Researcher: The target is the EthD family reductase from Rhodococcus, possibly only one domain of it, and the binder is a 74-residue minibinder. How does the starting design sit?
Target sequence: MHTLMVLYGQPTDPDQFREYYQNTHLSIAHKLPGVRASRHSVNLAAAEGESPFIAVFEADFDSAEAMAEALSSPEGAEAVADLPNFATGGVQIVHFAAVVS
Starting design: SLEEELERALEIVERQMQKYAELFELMLEYARKKGDKEAEETVEEIYKDFKKKMEKRENELEEILRELKKKKKQ

Structure prediction before any mutation:
């Protein structure tokens, strides 16, 4: 199992971020091919102080190759191209093989 | 201040432009390796339009910041 994680920095307008994400970006992101499961939150809390991130999106794939195919698809390109329309605080994109201990 | 907020916004845009460019190049390389010409052309078109938008946003922020600095000196 391979997981894609997108972390969103604090935007200039949090209400606009949440509205656009829910009403527009999620439908674009849900078109990613090969996603086994996905999850998100638009209200991240830090252990101390204010969270540096407003939101997170995670998507699970069968393999790193399946993730690469999804990201390199037209659907993946459209999702990345949509990010500047609402993600004014920037994004951090990471991926990992999940290790259960 | 507004000036500091705009400078931060510009730095974010510039860093994000570099990250997105690297991601799109990887996308194109993968599509080329798979031999999927339709996907390659579509991703390339999306990237071209995206790059134009980001460059325009960067230029707009730079102009606003320049005008604020000019007014501050008056």
């Amino acid at each position: 199992m391979h997981t894609l994680m997108v972390l969103y920095g604090q935007p200039t307008d949090p209400d606009q971020f949440r509205e656009y994400y829910q009403n527009t970006h999620l439908s674009i992101a849900h078109k990613l091919p090969g996603v086994r499961a996905s999850r998100h939150s638009v209200n991240l809390a830090a252990a101390e102080g204010e969270s540096p991130f407003i939101a997170v999106f995670e998507a699970d794939f069968d393999s790193a190759e399946a993730m690469a195919e999804a990201l390199s698809s037209p659907e993946g390109a459209e999702a990345v191209a949509d990010l500047p329309n609402f993600a004014t605080g920037g994004v951090q994109i990471v991926h990992f093989a999940a290790v259960v201990s | 201040s507004l000036e500091e907020e705009l400078e931060r916004a510009l730095e974010i845009v510039e860093r994000q432009m570099q990250k997105y460019a690297e991601l799109f190049e990887l996308m194109l390389e993968y599509a080329r390796k798979k031999g999927d010409k339709e996907a390659e052309e579509t991703v390339e078109e999306i990237y071209k339009d995206f790059k134009k938008k980001m460059e325009k946003r960067e230029n707009e922020l730079e102009e606003i910041l320049r005008e604020l600095k000019k007014k501050k000196k008056q």

Modeller: Two binder helices lie against the target. Helix 1 runs from the target's Gly90 and Val91, where Gln16 and Tyr20 sit, past Val80 and Ala77, which meet Leu23, Phe24 and Met27, to Ala68 and Glu69, near Tyr30 and Lys34. Helix 2 places Ala39 and Thr42 on Pro74, Val43 and Ile46 on Ala77, and Phe50 and Met54 on Pro84. Most of this is greasy contact, with a few polar links at the edges. Everything we discuss here, structures and effects alike, is a plausible computed prediction that no experiment has checked.

Researcher: Round 1 is Lys19→Arg, on helix 1 beside the target's Val91 and Gln92. What does swapping one positive side chain for another do?

Modeller: It is predicted to be harmful, so the starting design remains the parent sequence. Lys19 makes only slight contact with Val91 and Gln92, and with Arg19 the model finds no placement it trusts. Charge is conserved, so the contacts don't explain the drop.

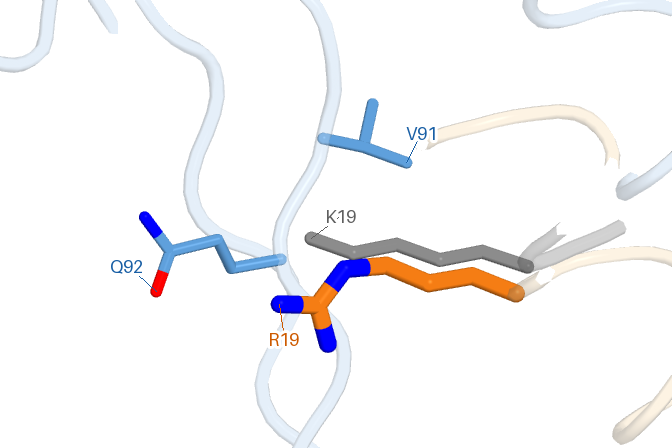
Lys19→Arg on the binder, with the old side chain gray, the new one orange and the target's Val91 and Gln92 blue. Dashes in these pictures mark polar contacts in a single prediction; only those that persist from model to model count as bonds in the text.

Researcher: Round 2 is Tyr20→Phe. Tyr20 rests on the target's Leu83, Pro84 and Val91, and this mutation removes only its hydroxyl. Does that matter?

Modeller: This mutation is predicted to be harmful, and the parent sequence stands. The ring should still suit those nonpolar neighbours, yet the model no longer settles on a reliable interface. Tyr20 shows no hydrogen bond to the target, so the contacts leave the result unexplained.

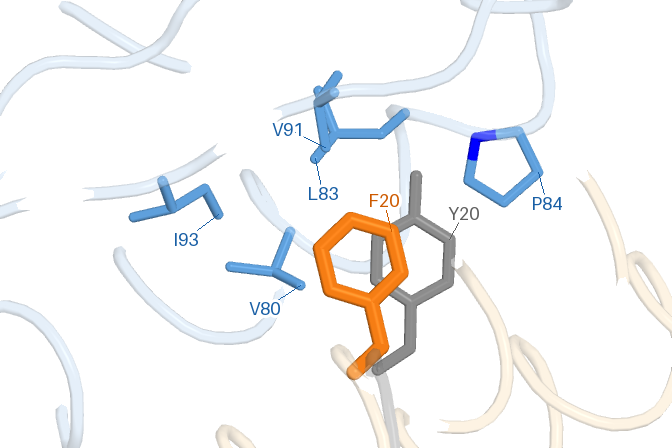
Tyr20→Phe on the binder, near the target's Val80, Leu83, Pro84, Val91 and Ile93.

Researcher: Round 3 is Met27→Asn, in the middle of helix 1. Met27 touches the target's Leu71, Ser72, Ala77 and Val80. Can a polar side chain take over?

Modeller: Asn27 is predicted to be harmful here, and the parent sequence is kept. The old contacts can't be traced with any certainty in the new model. A likely reason is that Asn is shorter and more polar than Met, a poor match for a largely nonpolar patch.

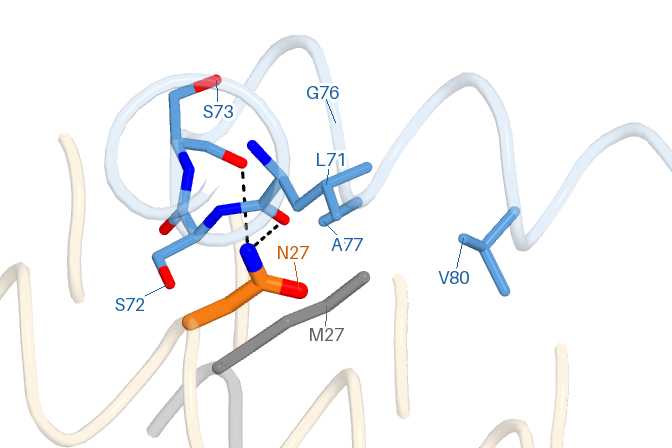
Met27→Asn on the binder, near the target's Leu71, Ser72, Ser73, Gly76, Ala77 and Val80.

Researcher: Round 4 joins two mutations, Ile12→Leu + Phe50→Tyr. Ile12 lightly touches the target's Thr88, Gly89 and Gly90, while Phe50 on helix 2 covers Ala81 and Pro84. What happens?

Modeller: The pair is predicted to be strongly harmful, leaving the parent sequence as it is. Neither new side chain has a dependable position. Tyr50 brings a polar hydroxyl to a greasy contact, which may hurt, but this round can't divide the blame.

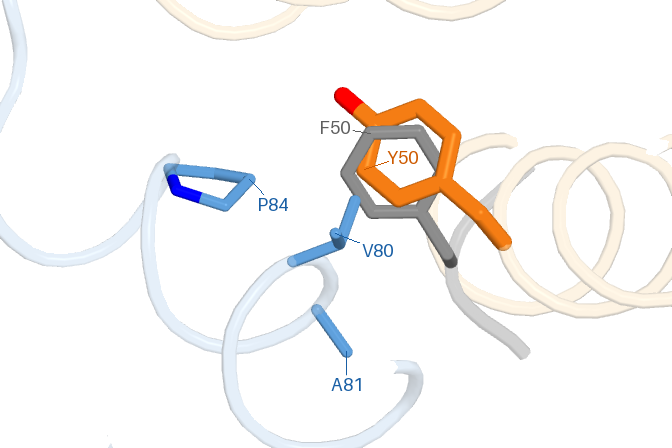
Phe50→Tyr, one of the two mutations, near the target's Val80, Ala81 and Pro84.

Researcher: Round 5 is Phe24→Met + Met54→His. Phe24 lies on the target's Ala77, Val80 and Ala81, and Met54 on Pro84. Do these alternatives work?

Modeller: Together they are predicted to be very harmful, so the parent sequence doesn't change. The model loses its grip on how the chains meet. Met24 gives up an aromatic ring and His54 adds polarity; either could contribute, and nothing here separates them.

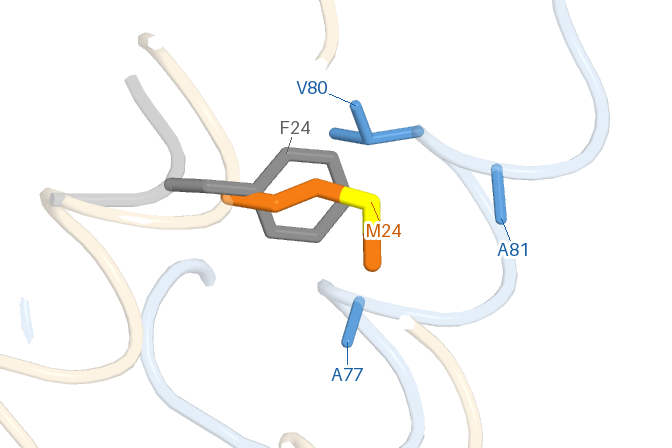
Phe24→Met, one of the two mutations, near the target's Ala77, Val80 and Ala81.

Researcher: Round 6 is Val43→Asn, on helix 2. Val43 meets the target's Ala77. Is a polar side chain of modest size tolerated?

Modeller: No, it is predicted to be severely harmful, and the parent sequence holds. Val43 pairs one small nonpolar side chain with another. Asn43 probably costs more because it puts a polar amide there, though its own contacts can't be read reliably.

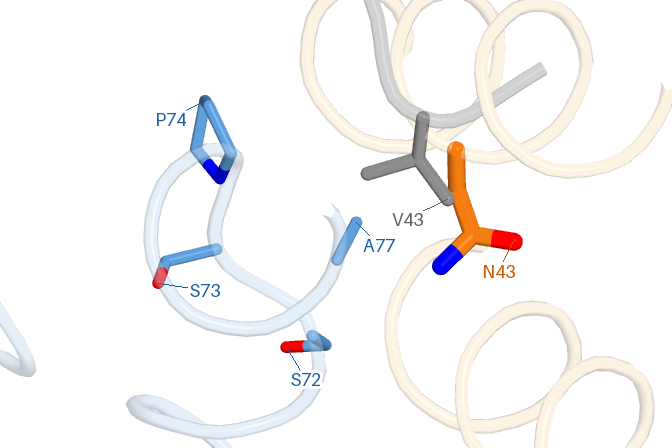
Val43→Asn on the binder, near the target's Ser72, Ser73, Pro74 and Ala77.

Researcher: Round 7 returns to position 27 with Met27→Lys. Lys is long, like Met, but charged. Does length rescue the contacts with Leu71, Ser72, Ala77 and Val80?

Modeller: Apparently not: Lys27 is predicted to be strongly harmful, and the parent sequence stays. Its modelled interface is too uncertain to interpret. The likely problem is a positive charge facing mostly nonpolar target residues.

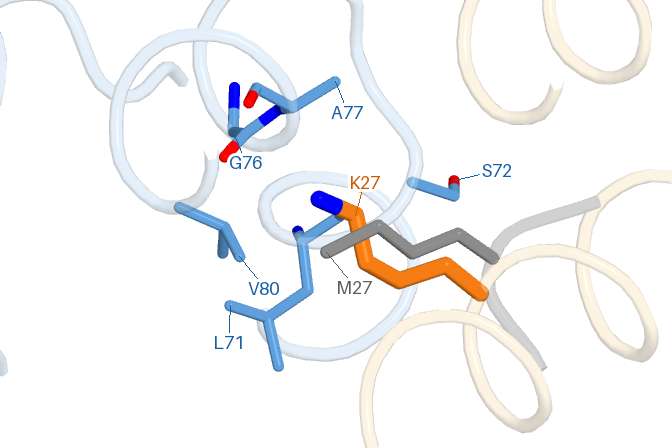
Met27→Lys on the binder, near the target's Leu71, Ser72, Gly76, Ala77 and Val80.

Researcher: Round 8 is Met54→Tyr, where helix 2 meets the target's Pro84. Can an aromatic ring replace the flexible Met?

Modeller: The mutation is predicted to be harmful, so Met54 remains in the parent sequence. Aromatic rings often sit well on proline, but no trustworthy arrangement appears here. Tyr54 is bulkier and more rigid, which may make it harder to fit.

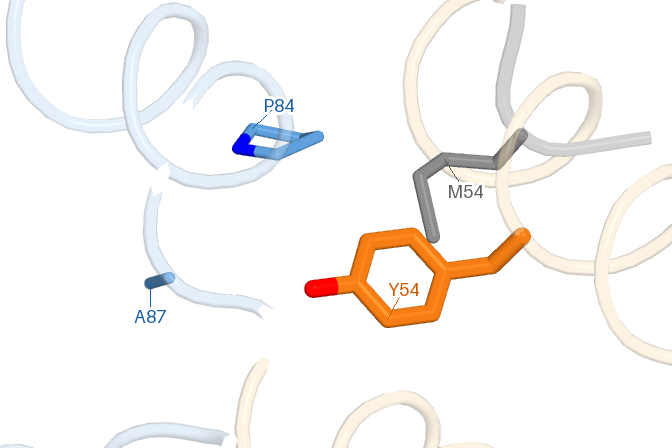
Met54→Tyr on the binder, near the target's Pro84 and Ala87.

Researcher: Round 9 is Arg15→Glu, which reverses a charge on helix 1. Arg15 has no steady contact with the target. Is the change felt anyway?

Modeller: It is predicted to be harmless, with no real gain, and the parent sequence is retained. Glu15 has no steady target contact either, which probably explains the small effect. Phe24 does lose its contact with the target's Ala81, without a clear cost.

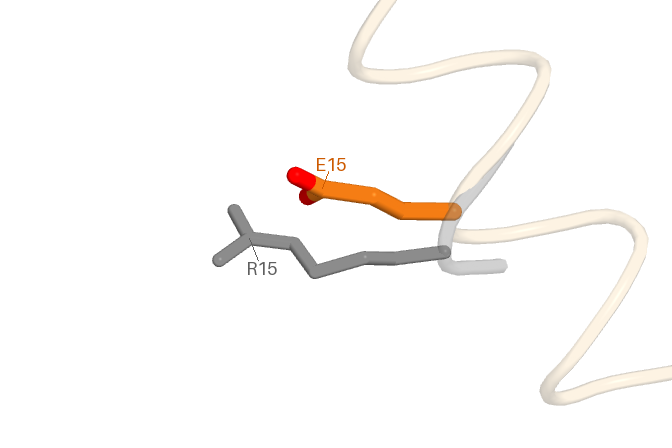
Arg15→Glu on the binder, with no target residue close enough to be drawn.

Researcher: Round 10 is Phe50→Tyr by itself, without the change at position 12. Phe50 still covers the target's Ala81 and Pro84. What does the single mutation show?

Modeller: Alone, it is predicted to be strongly harmful, and the parent sequence is unchanged. So Tyr50 is enough to produce a large loss like the one in round 4, whatever Leu12 does. The added hydroxyl probably suits this nonpolar spot badly, though the new contacts remain unclear.

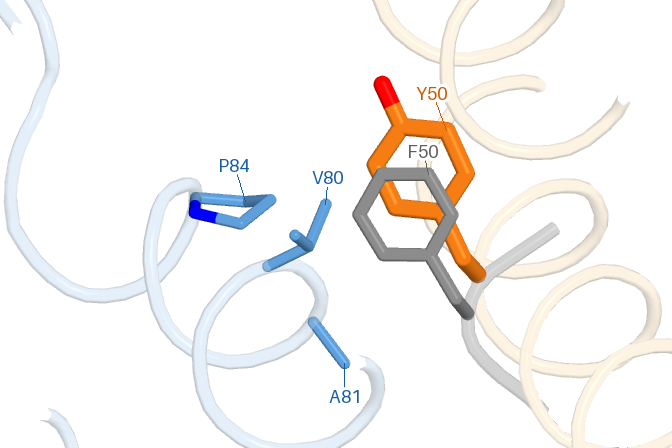
Phe50→Tyr as a single mutation on the binder, near the target's Val80, Ala81 and Pro84.

Researcher: Round 11 is Tyr20→Trp, a larger aromatic against the target's Leu83, Pro84 and Val91. Does more surface help?

Modeller: Trp20 is predicted to be very harmful, so Tyr20 stays in the parent sequence. The model can't place the complex dependably. Trp is bulkier than Tyr, and the space here may not accommodate it.

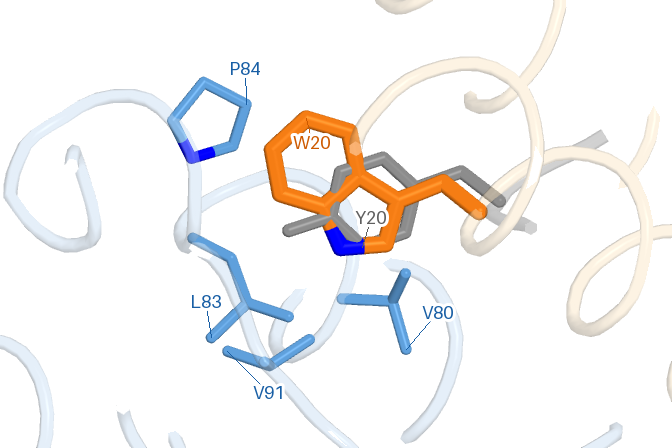
Tyr20→Trp on the binder, near the target's Val80, Leu83, Pro84 and Val91.

Researcher: Round 12 is Lys19→Arg + Leu23→Ile. Lys19 lightly touches the target's Val91 and Gln92, and Leu23 rests on Val80. How does the pair do?

Modeller: The combination is predicted to be harmful, and the parent sequence is still the starting design. Arg19 alone is also harmful in this background, so Ile23 can't be judged separately. It clearly doesn't rescue the pair, and neither residue's new contacts can be trusted.

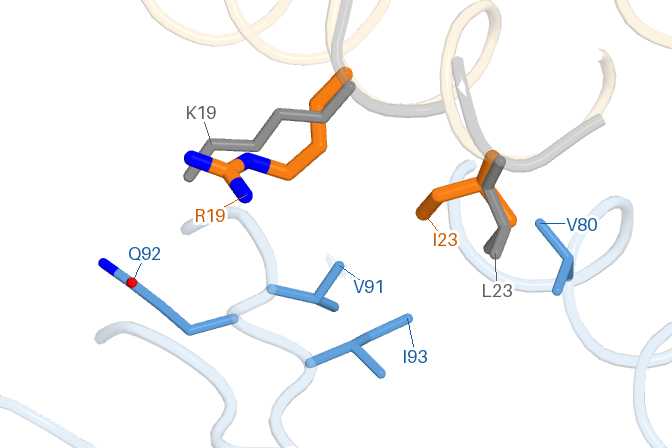
Lys19→Arg + Leu23→Ile on the binder, near the target's Val80, Val91, Gln92 and Ile93.

Researcher: Round 13 is Leu26→Trp. Leu26 is on helix 1 but has no steady contact with the target. What does a large aromatic do there?

Modeller: It is predicted to be very helpful, and the starting design plus Trp26 becomes the parent sequence. Trp26 now covers the target's Ala68 and Leu71, and Met27 gains a backbone hydrogen bond to Ser72. The likely benefit is a broad nonpolar surface where Leu26 contributed little.

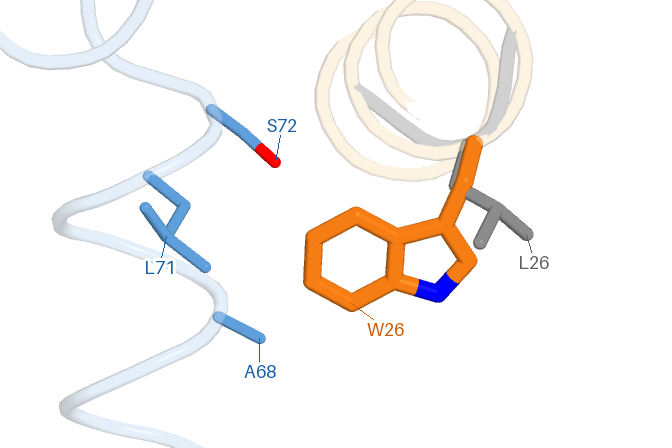
Leu26→Trp on the binder, near the target's Ala68, Leu71 and Ser72.

Researcher: Round 14 tests Met27→Thr beside the new Trp26. Met27 touches the target's Leu71, Ser72 and Ala77, and its backbone bonds to Ser72. Is a smaller side chain enough?

Modeller: Thr27 is predicted to be strongly harmful, so the parent sequence keeps Met27. The interface is no longer modelled with certainty. Thr is shorter and more polar, so it probably fills this nonpolar patch less well.

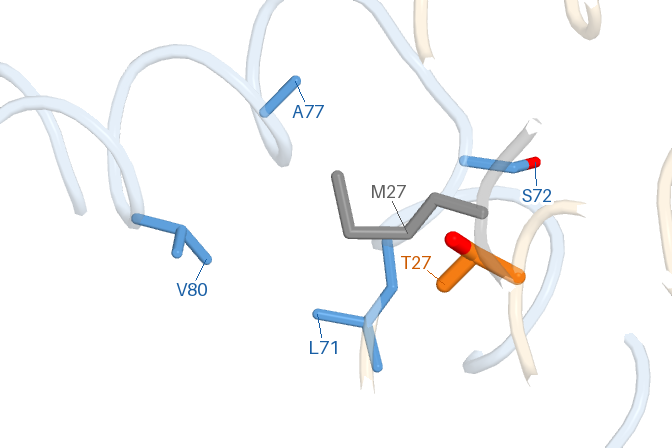
Met27→Thr on the binder, near the target's Leu71, Ser72, Ala77 and Val80.

Researcher: Round 15 is Thr42→Lys, on helix 2 against the target's Pro74. What does a longer, charged side chain do?

Modeller: This one is predicted to be helpful, and Lys42 joins Trp26 in the parent sequence. Lys42 still rests on Pro74, perhaps through its long nonpolar stretch. Elsewhere, Gln16 trades Gly90 and the Val91 backbone for Pro84 and the Ala87 backbone, Ile12 reaches Thr88, and Lys19 loses a hydrogen bond to Gln92. These shifts don't plainly account for the gain.

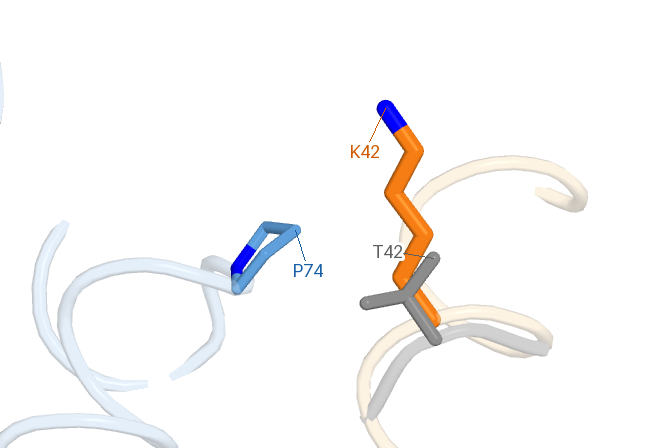
Thr42→Lys on the binder, near the target's Pro74.

Researcher: Round 16 is Tyr20→Phe + Phe50→Leu. Residue 20 lies on the target's Val80, Leu83, Pro84 and Val91, and residue 50 on Ala81 and Pro84. What do they do together?

Modeller: Together they are predicted to be helpful, and both enter the parent sequence. Phe20 and Leu50 keep all of those contacts, while Gln16 returns to Gly90 and the Val91 backbone, and Ile12 moves from Thr88 to Gly89. Both new side chains are nonpolar, which fits the surroundings. Phe20 is harmful alone in the starting design, so the gain may depend on its partner or on the changed background.

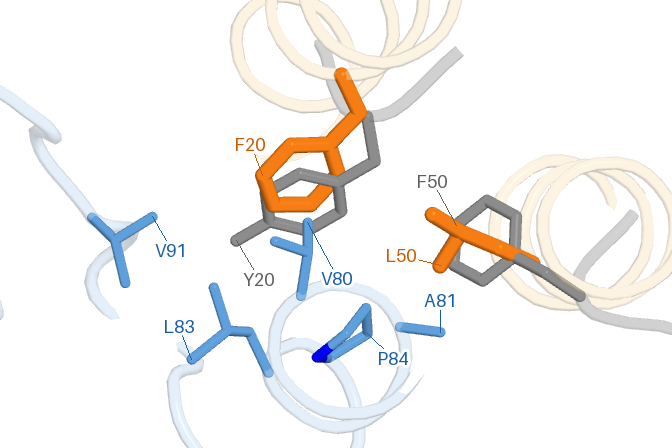
Tyr20→Phe + Phe50→Leu on the binder, near the target's Val80, Ala81, Leu83, Pro84 and Val91.

Researcher: Round 17 puts Lys19→Arg into this newer parent sequence, where Lys19 has no steady target contact. Does the background change the answer?

Modeller: Here the mutation is predicted to be harmless, but it brings no clear gain, so Lys19 stays. Arg19 only grazes the target's Val91 and Gln92. The same swap is harmful in the starting design, and the contacts don't show why the two differ.

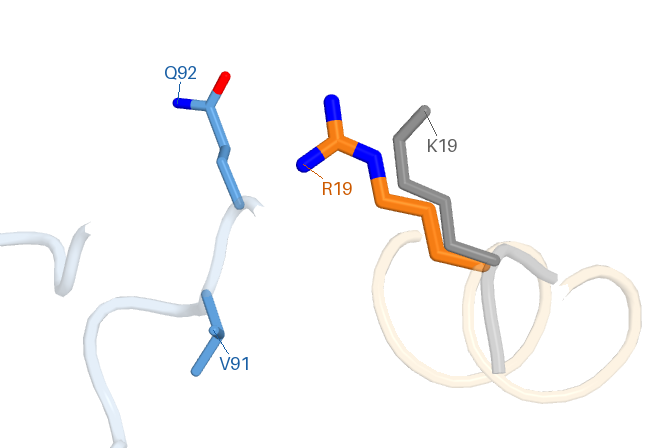
Lys19→Arg in the newer parent sequence, near the target's Val91 and Gln92.

Researcher: Round 18 is Phe20→Leu + Leu23→Tyr, which moves the aromatic ring along helix 1. Phe20 covers the target's Val80, Leu83, Pro84 and Val91, and Leu23 covers Val80. Is that an even trade?

Modeller: Roughly, yes: the pair is predicted to be harmless, and the parent sequence is kept. Leu20 holds Val80 and Pro84 but gives up Leu83 and Val91, while Tyr23 keeps Val80 and adds Val91 and Ile93. Those losses and gains may offset each other, though the separate effects are unknown.

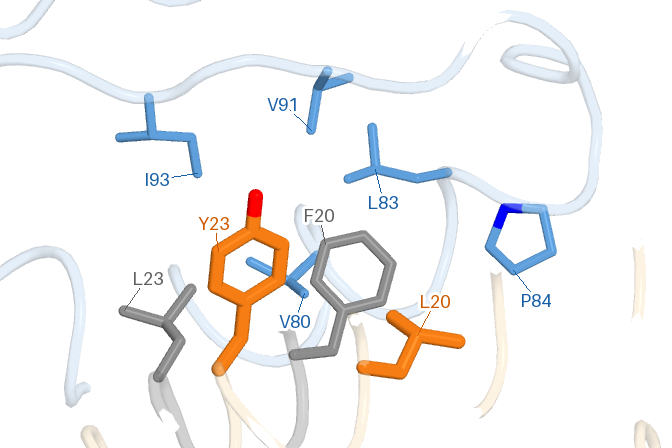
Phe20→Leu + Leu23→Tyr on the binder, near the target's Val80, Leu83, Pro84, Val91 and Ile93.

Researcher: Round 19 is Ala39→Asp, at helix 2's contact with the target's Pro74. Does a negative charge disturb it?

Modeller: Asp39 is predicted to be harmless, with no clear advantage, so Ala39 remains. Asp39 still touches Pro74, and that preserved contact probably explains the small effect.

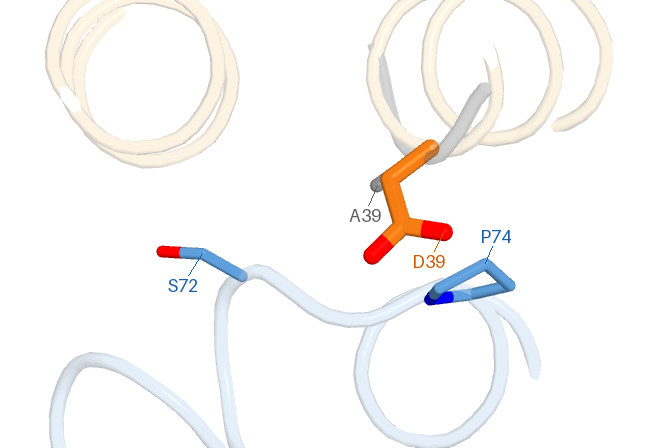
Ala39→Asp on the binder, near the target's Ser72 and Pro74.

Researcher: Which sequence is the overall best, then?

Modeller: It is the parent sequence from round 16, carrying Tyr20→Phe, Leu26→Trp, Thr42→Lys and Phe50→Leu. It is predicted to be far better than the starting design, with a confidently modelled interface.
Final design: SLEEELERALEIVERQMQKFAELFEWMLEYARKKGDKEAEEKVEEIYKDLKKKMEKRENELEEILRELKKKKKQ

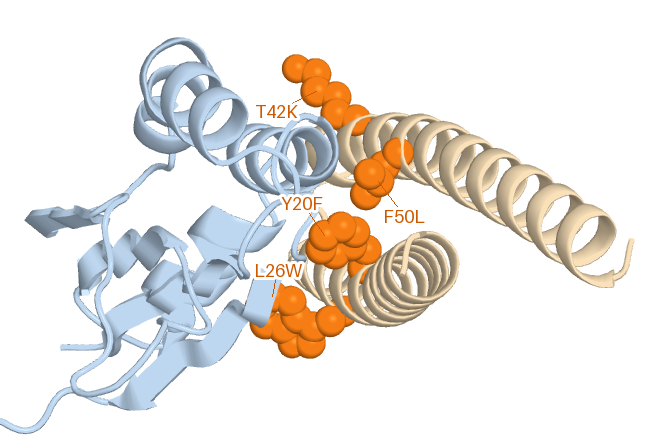
The whole final complex, with the target pale blue, the binder pale orange and the side chains that differ from the starting design as orange spheres.

Researcher: What does this target want from a binder?

Modeller: The predictions favor a continuous nonpolar face on two helices. At its centre, position 27 wants Met against Leu71, Ser72 and Ala77; Asn, Lys and Thr all do badly. Next to it, Trp26 is the clearest single gain, covering Ala68 and Leu71. Val43 should stay small and nonpolar against Ala77, since Asn is costly.

Around Pro84, nonpolar side chains are the safer choice. Position 50 accepts Leu in a helpful pair, but Tyr is harmful there. Met54 is preferred to Tyr, while His is tested only alongside a change at Phe24. Position 20 depends on context: Trp is harmful and Phe is harmful alone in the starting design, yet Phe belongs to a helpful pair later, and Leu is tolerated alongside Tyr23.

The edges are more forgiving. Lys42 helps beside Pro74, and Ala39 tolerates Asp there. Arg15 can become Glu away from steady contact, but Lys19→Arg is harmless only in the later background. Gln16's side-chain hydrogen bond to the Val91 backbone is worth keeping as a reasonable guess, since no round changes Gln16 itself. Above all, the predictions favor keeping polar or charged groups out of the central nonpolar patch and retesting context-dependent positions whenever the parent sequence changes.